Engineer: The target is 5-carboxymethyl-2-hydroxymuconate isomerase from Acinetobacter.

Target sequence: MPQMIVEYSDNIRNLQKQQLLLDLNQALFATGLVDYPKNIKSRIRENHDFLIGFGEDAQAYIHVHIYILTGRNAAEKKQIADALSDALTAFKAYQAKDVEIQLCVELTEMPLQDYRKVSIRF

Starting minibinder: MDEFYDEFRDLQLRIGREIEREGLSPLRRRAARYVLRRQRGNYRPSLLYQYRDGYLYFYLLRLNIRRDRIQDYYEFRYRDGRLERLN

Here is the predicted structure of the unmutated complex.
Amino acid sequence: MPQMIVEYSDNIRNLQKQQLLLDLNQALFATGLVDYPKNIKSRIRENHDFLIGFGEDAQAYIHVHIYILTGRNAAEKKQIADALSDALTAFKAYQAKDVEIQLCVELTEMPLQDYRKVSIRF
Amino acid sequence: MDEFYDEFRDLQLRIGREIEREGLSPLRRRAARYVLRRQRGNYRPSLLYQYRDGYLYFYLLRLNIRRDRIQDYYEFRYRDGRLERLN
């Protein structure tokens, strides 16, 4: 752990997925609150079936959900959320026309007893 | 690895010596300047580092913007004047 799940609406075109994932992983690592880069596992999904509000305005989103183990204090969690929000806001490698884009970061803590990780080598 | 690797290796050695002498604050300023100066054309370089377990770890990355993929990744660690490549 940590885990990142990124989802975006498909009215955002040509989004450079590896650049975004790299920017988010780097921002998270730069906080100093993660021991090993390889523990950061991030992934990205394009959403084809989405609805924002009642469809009244042209809207889009990029949503980042970060999962971390418990044990960090409120200031450390804020630092993580802010670092990811800043990186997401600075990321511009996509095309969108005549839409408002909502950029969201959500942080969830996971208890250690609910998490399992085993590494195997091939 | 060509000139990019050699320049990064020299930076790592200099940063390691500065941390032994002065601490981490000069490191942050140098890393920022290094990253800002090394973006070139189709490639975007990144330099990340962390002090952990008595070592200074360095991560050099180069993103291929056109192909949207990580082109190069090198991991190093530094302690007491010794620089090791880990991958």

Analyst: Every structure and outcome here reflects a computed view of the interface, not a measurement.

Engineer: The starting binder has no reliable pose to show contacts. Is binding diminished with phenylalanine in place of both its Tyr49 and Leu63?

Analyst: No; predicted binding is greatly enhanced, and this variant becomes the template. Phe63 rests against target Gln18, Gln19 and Leu22, while binder Phe49 makes no lasting contact. The ring at 63 may cover that helix better, though neither mutation is tested alone.

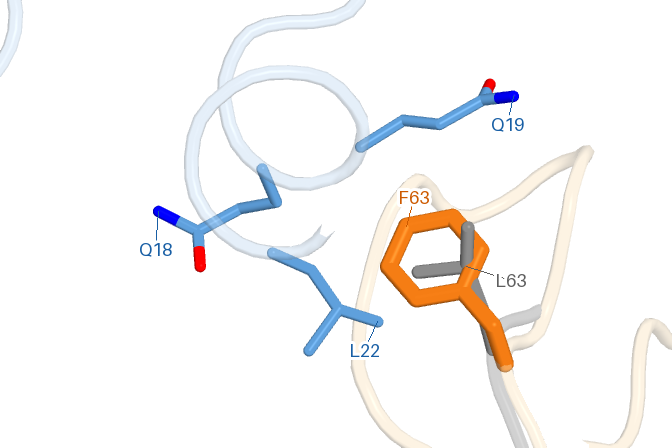
Phenylalanine (orange) in place of Leu63 (gray), with target Gln18, Gln19 and Leu22 (blue). The close-ups each come from a single predicted structure, whose polar contacts are dashed; a bond that most other predictions lack is treated as absent in the text.

Engineer: Binder Tyr59 touches target Phe29 and Pro37, and binder Asp68 hydrogen-bonds to the target backbone at Lys17, Gln18 and Gln19. With phenylalanine in place of Tyr59 and asparagine in place of Asp68, would it lose grip?

Analyst: Yes, its predicted grip would loosen sharply. Phe59 keeps both contacts, but Asn68 retains only the backbone bond to target Gln19. Aspartate's negative charge probably suits the exposed amides at this helix's start better.

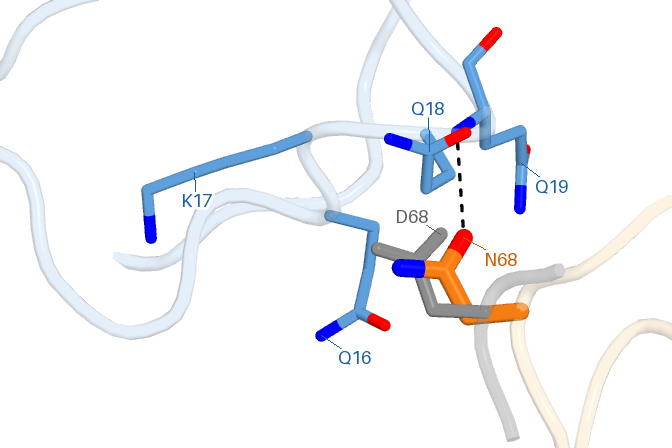
Asparagine in place of Asp68, with target Gln16 through Gln19.

Engineer: Suppose we had proline in place of Leu61, which grazes target Leu22 and Gln26, and tyrosine in place of Phe63, which covers the same helix. Would this be a poorer binder?

Analyst: Yes, a far poorer one is predicted, with no dependable pose. Proline may disrupt the binder's strand, though tyrosine could contribute.

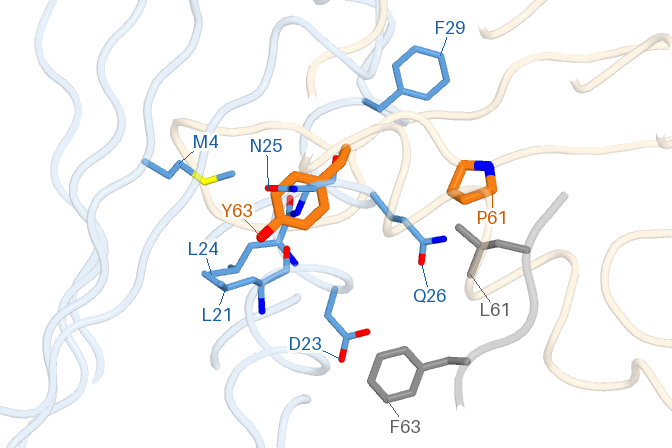
Proline in place of Leu61 and tyrosine in place of Phe63, overlaid on the template's pose near target Asp23 and Gln26.

Engineer: Binder Gln50 touches target Phe29 and bonds to the backbone of target Val34; binder Asp72 has no steady partner. Is the binder improved by lysine in place of Gln50 and glutamine in place of Asp72?

Analyst: It appears so in the predictions, and this becomes the template. The pose shifts, and Lys50 lies against target Phe29 and Val34, bonds to Gly32's backbone and forms a salt bridge with Asp35. That charge pairing plausibly helps, though the mutations aren't separated.

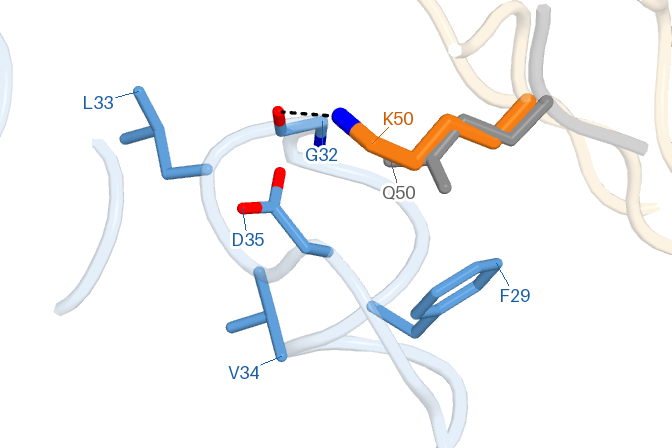
Lysine in place of Gln50, with target Phe29, Gly32, Val34 and Asp35.

Engineer: Binder Leu48 meets target Gln26 and Phe29. Rate valine in place of Leu48, phenylalanine in place of Tyr59 and threonine in place of the helix-capping Asp68 as positive, negative or null for affinity.

Analyst: Strongly negative, most likely; no clear pose is predicted. Losing the charged cap is one possible cause.

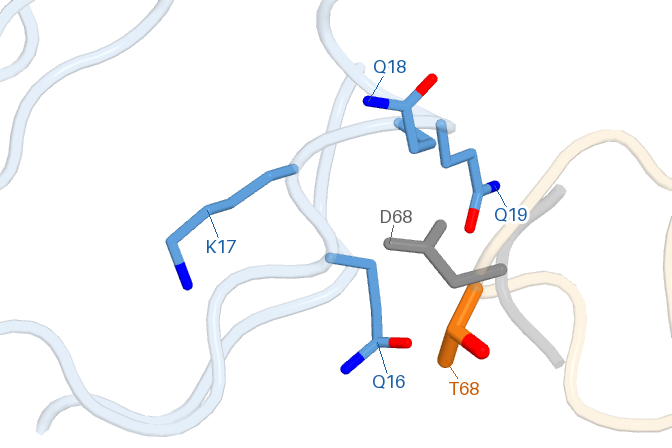
Threonine in place of Asp68, overlaid on the template's pose near target Gln16 through Gln19.

Engineer: Is binding diminished with isoleucine in place of Asp53, which brushes target Tyr36, and tyrosine in place of Leu61, which sits against target Leu22?

Analyst: Yes, predicted binding is greatly diminished, and the pose becomes uncertain. Tyrosine may be too bulky at 61, or isoleucine may not suit the binder's loop.

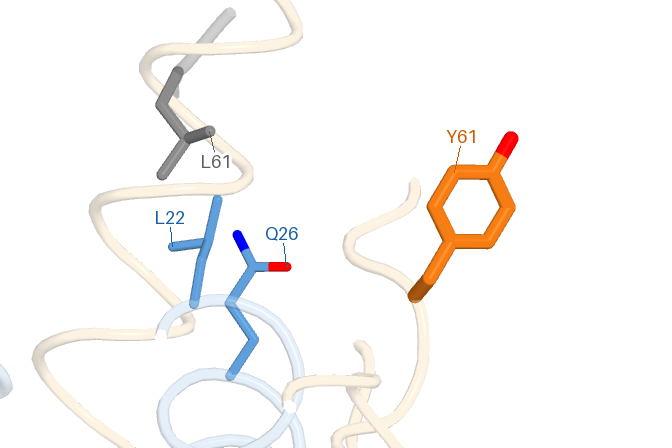
Tyrosine in place of Leu61, overlaid on the template's pose near target Leu22 and Gln26.

Engineer: Binder Ala31 touches target Ala30, while binder Leu48 and, faintly, Phe49 meet target Phe29. With lysine in place of both Ala31 and Leu48, and methionine in place of Phe49, would it lose grip?

Analyst: Yes, its modelled grip would loosen severely, leaving no settled pose. The added charges may suit this largely nonpolar patch poorly.

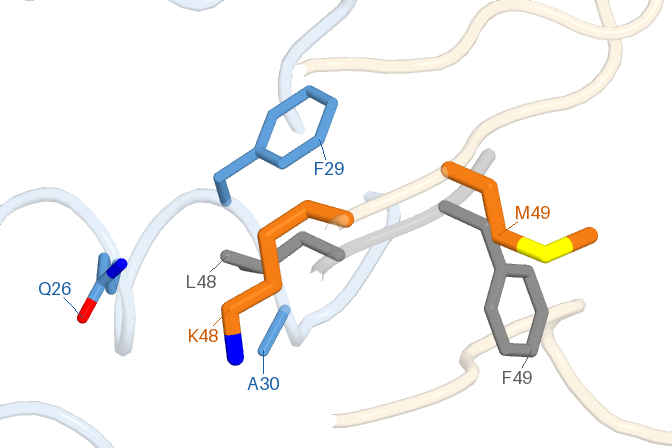
Lysine in place of Leu48 and methionine in place of Phe49, with target Gln26, Phe29 and Ala30.

Engineer: Suppose we had aspartate in place of Tyr59, beside target Phe29 and Pro37, and glycine in place of the capping Asp68. Would this be a poorer binder?

Analyst: Yes, much poorer by prediction, without a trustworthy pose. Removing both ring and cap probably undermines two separate anchors.

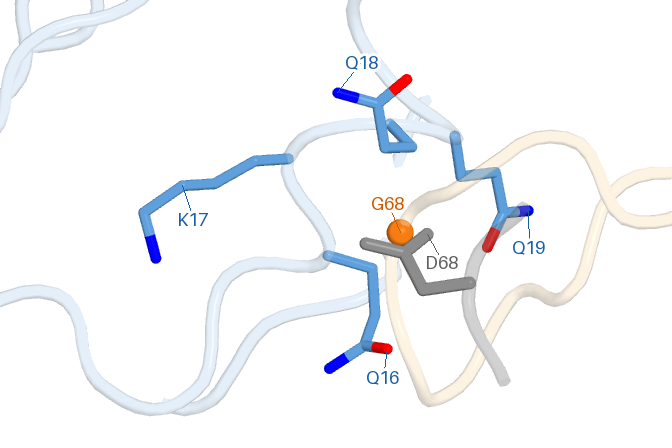
Glycine in place of Asp68, overlaid on the template's pose near target Gln16 through Gln19.

Engineer: Binder Arg52 touches target Tyr36 and bonds to the backbone of target Asp35. Is the binder improved by serine in place of Arg52 and leucine in place of Ala31, next to target Ala30?

Analyst: It appears not; predicted binding worsens greatly. Neither new residue holds a contact, and binder Lys50 loses its bond to target Gly32 and its packing against Asp35. Serine is probably too short to reach that loop.

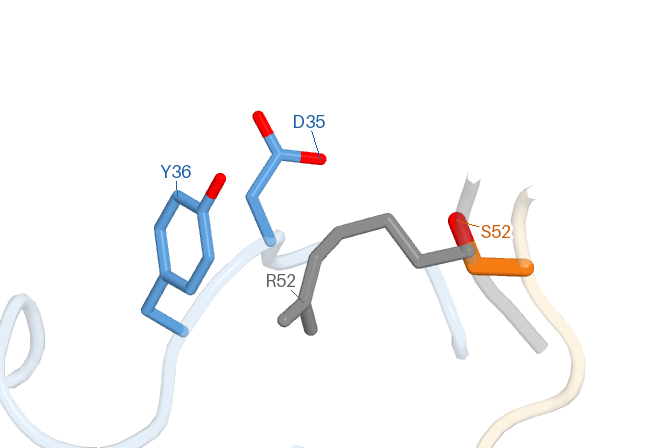
Serine in place of Arg52, with target Asp35 and Tyr36.

Engineer: Binder Lys50 pairs with target Asp35, and binder Leu61 and Phe63 share target Leu22. Rate arginine in place of Lys50, phenylalanine in place of Leu61 and tyrosine in place of Phe63 for affinity.

Analyst: Strongly negative, as computed. Both rings still reach target Leu22, and Arg50 bonds to the target backbone at Phe29 and Val34, but the salt bridge is gone. That loss may outweigh the new bonds.

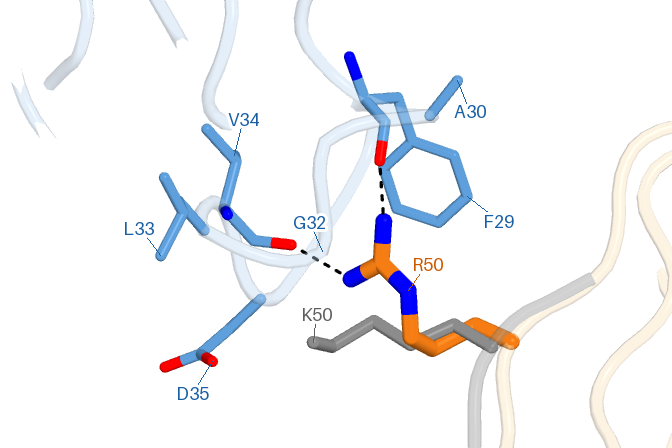
Arginine in place of Lys50, with target Phe29, Gly32, Val34 and Asp35.

Engineer: Is binding diminished with histidine in place of Arg33, which hydrogen-bonds to target Gln26, and isoleucine in place of Tyr59, on target Phe29 and Pro37?

Analyst: Yes, heavily diminished in the prediction. Ile59 keeps both partners, while His33 loses the bond and only skims target Ala30. Either the missing bond or the missing tyrosine ring could matter.

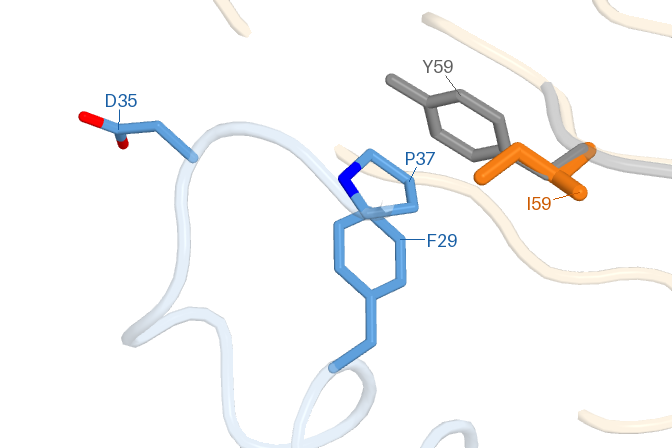
Isoleucine in place of Tyr59, with target Phe29, Asp35 and Pro37.

Engineer: Binder Ser46 also hydrogen-bonds to target Gln26. With threonine in place of Ser46, arginine in place of the salt-bridging Lys50 and asparagine in place of the capping Asp68, would it lose grip?

Analyst: Yes, its expected grip would loosen drastically, with no convincing pose. These polar contacts may need exact geometry and charge.

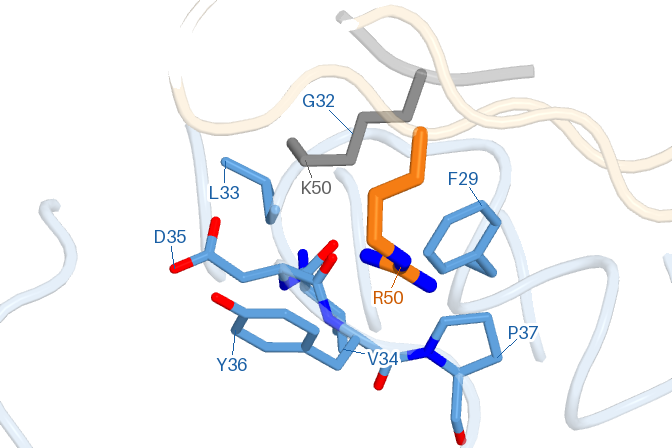
Arginine in place of Lys50, overlaid on the template's pose near target Phe29, Gly32 and Asp35.

Engineer: Suppose we had glutamine in place of Arg29, which grazes target Thr31 and Gly32, and tryptophan in place of Tyr59, on target Phe29 and Pro37. Would this be a poorer binder?

Analyst: Yes, a poorer one is predicted. Binder Gln29 has no steady partner, and Trp59 keeps both contacts. Binder Arg52 bonds to target Tyr36 instead of Asp35, and binder Lys50 stops packing against that aspartate. The larger ring may disturb its neighbours.

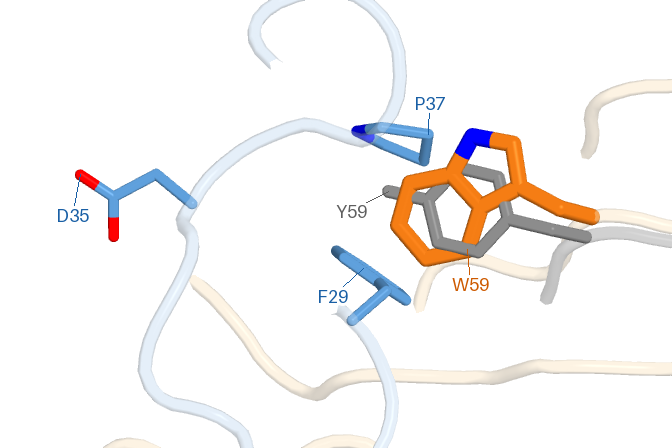
Tryptophan in place of Tyr59, with target Phe29, Asp35 and Pro37.

Engineer: Binder Arg33 bonds to target Gln26, Phe49 brushes target Phe29, and Phe63 covers target Leu22. Is binding diminished with asparagine in place of Arg33, leucine in place of Phe49 and aspartate in place of Phe63?

Analyst: Yes, computed binding falls steeply, and no firm pose emerges. A small charged group at 63 probably cannot replace the ring's packing.

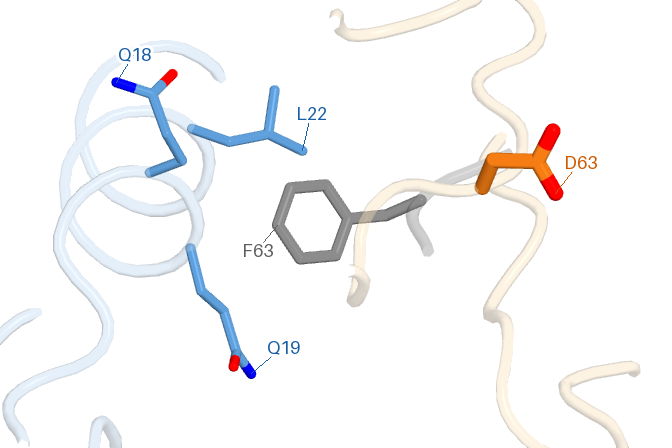
Aspartate in place of Phe63, overlaid on the template's pose near target Gln18, Gln19 and Leu22.

Engineer: Rate methionine in place of Leu61, on target Leu22, with phenylalanine in place of Arg69, which just reaches target Gln18.

Analyst: Very negative for predicted affinity, with no reliable pose. These modest contacts don't explain so large a drop.

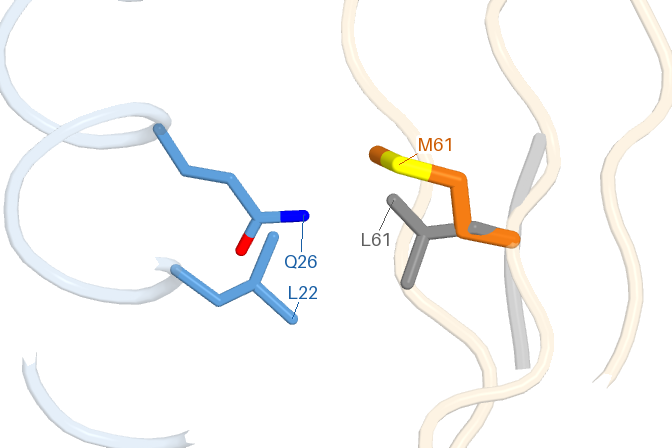
Methionine in place of Leu61, overlaid on the template's pose near target Leu22 and Gln26.

Engineer: Binder Arg29 skims target Gly32, Arg52 holds target Asp35 and Tyr36, and Phe63 covers the target helix. Is binding diminished with alanine in place of Arg29, lysine in place of Arg52 and leucine in place of Phe63?

Analyst: Yes, greatly diminished as modelled. The pose is unresolved, as it was with Leu63 at the start, which suggests the ring matters without isolating it.

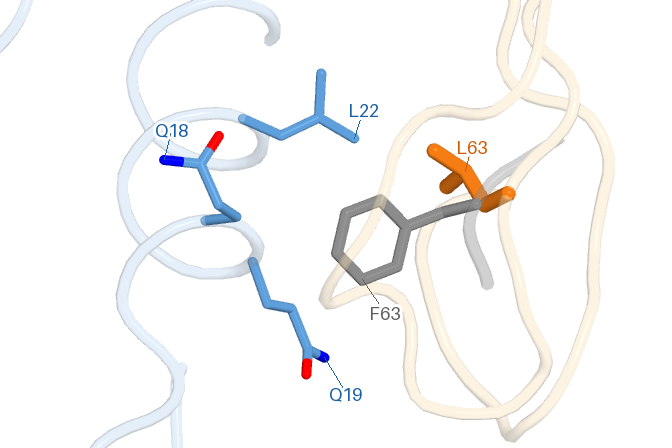
Leucine in place of Phe63, overlaid on the template's pose near target Gln18, Gln19 and Leu22.

Engineer: Binder Ser25, Tyr34 and Pro45 make no steady target contact. With aspartate in place of Ser25, methionine in place of Tyr34 and threonine in place of Pro45, would it lose grip?

Analyst: No, its predicted grip would tighten, making this the template. Of the three, only Met34 touches the target, at Gln26. Binder Arg30 and Arg37 gain salt bridges to target Glu76 and Asp23 respectively, and binder Ala32 meets target Ala30, while binder Leu48 leaves target Phe29. Together the mutations may let the strands settle differently.

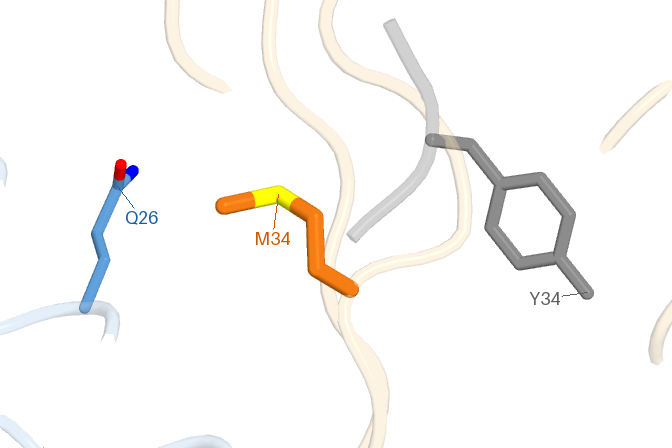
Methionine in place of Tyr34, with target Gln26 and the earlier binder overlaid on the variant's pose.

Engineer: Suppose we had tyrosine in place of Phe63, on target Gln18, Gln19 and Leu22, and arginine in place of the capping Asp68. Would this be a poorer binder?

Analyst: Yes, far poorer by prediction. Tyr63 keeps those contacts, but Arg68 trades the backbone bonds for a hydrogen bond to target Gln16. A positive charge probably suits the helix's start badly.

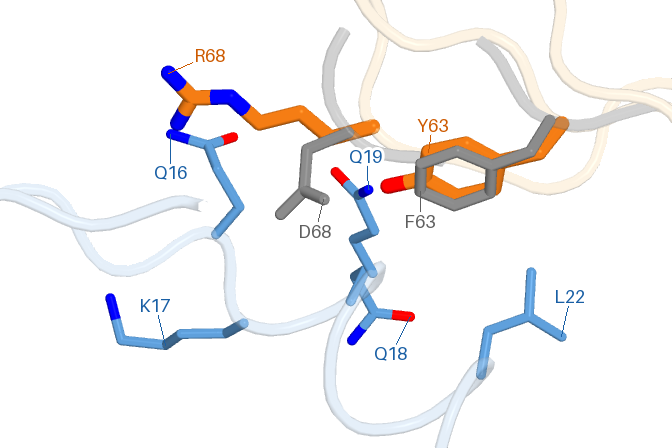
Tyrosine in place of Phe63 and arginine in place of Asp68, with target Gln16 through Gln19 and Leu22.

Engineer: Which design is best overall?

Analyst: The last template, predicted to bind far better than the start. It carries Asp25, Met34, Thr45, Phe49, Lys50, Phe63 and Gln72.

Final sequence: MDEFYDEFRDLQLRIGREIEREGLDPLRRRAARMVLRRQRGNYRTSLLFKYRDGYLYFYLLRFNIRRDRIQQYYEFRYRDGRLERLN

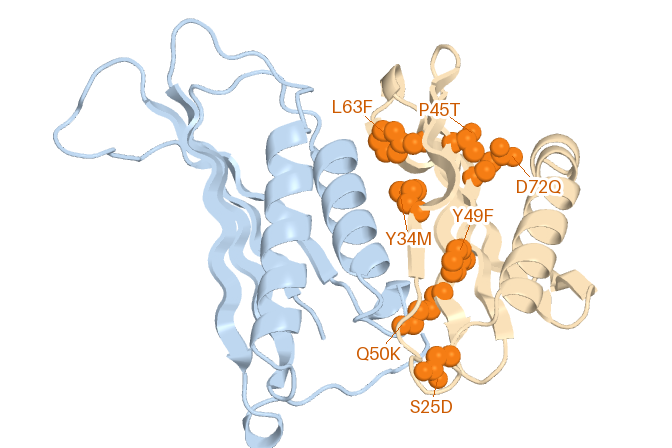
The final complex, with the target pale blue, the binder pale orange and the mutated side chains as orange spheres.

Engineer: What does this target want from a binder?

Analyst: The predictions favor aspartate at binder position 68 to cap the target helix, with phenylalanine at 63, leucine at 61 and isoleucine at 70 around target Leu22. Further along, they favor tyrosine at 59 against target Phe29 and Pro37, and lysine at 50 and arginine at 52 holding the loop around target Asp35. Binder Met34, Ser46 and Leu48 surround target Gln26, binder Arg37 and Arg44 pair with target Asp23, and binder Arg30 pairs with target Glu76.

They disfavor variants that replace binder Asp68, Tyr59, Leu61 or Phe63, or interchange lysine and arginine at 50 or 52, however conservative the swap looks. Because every variant combines mutations, each preference remains an inference.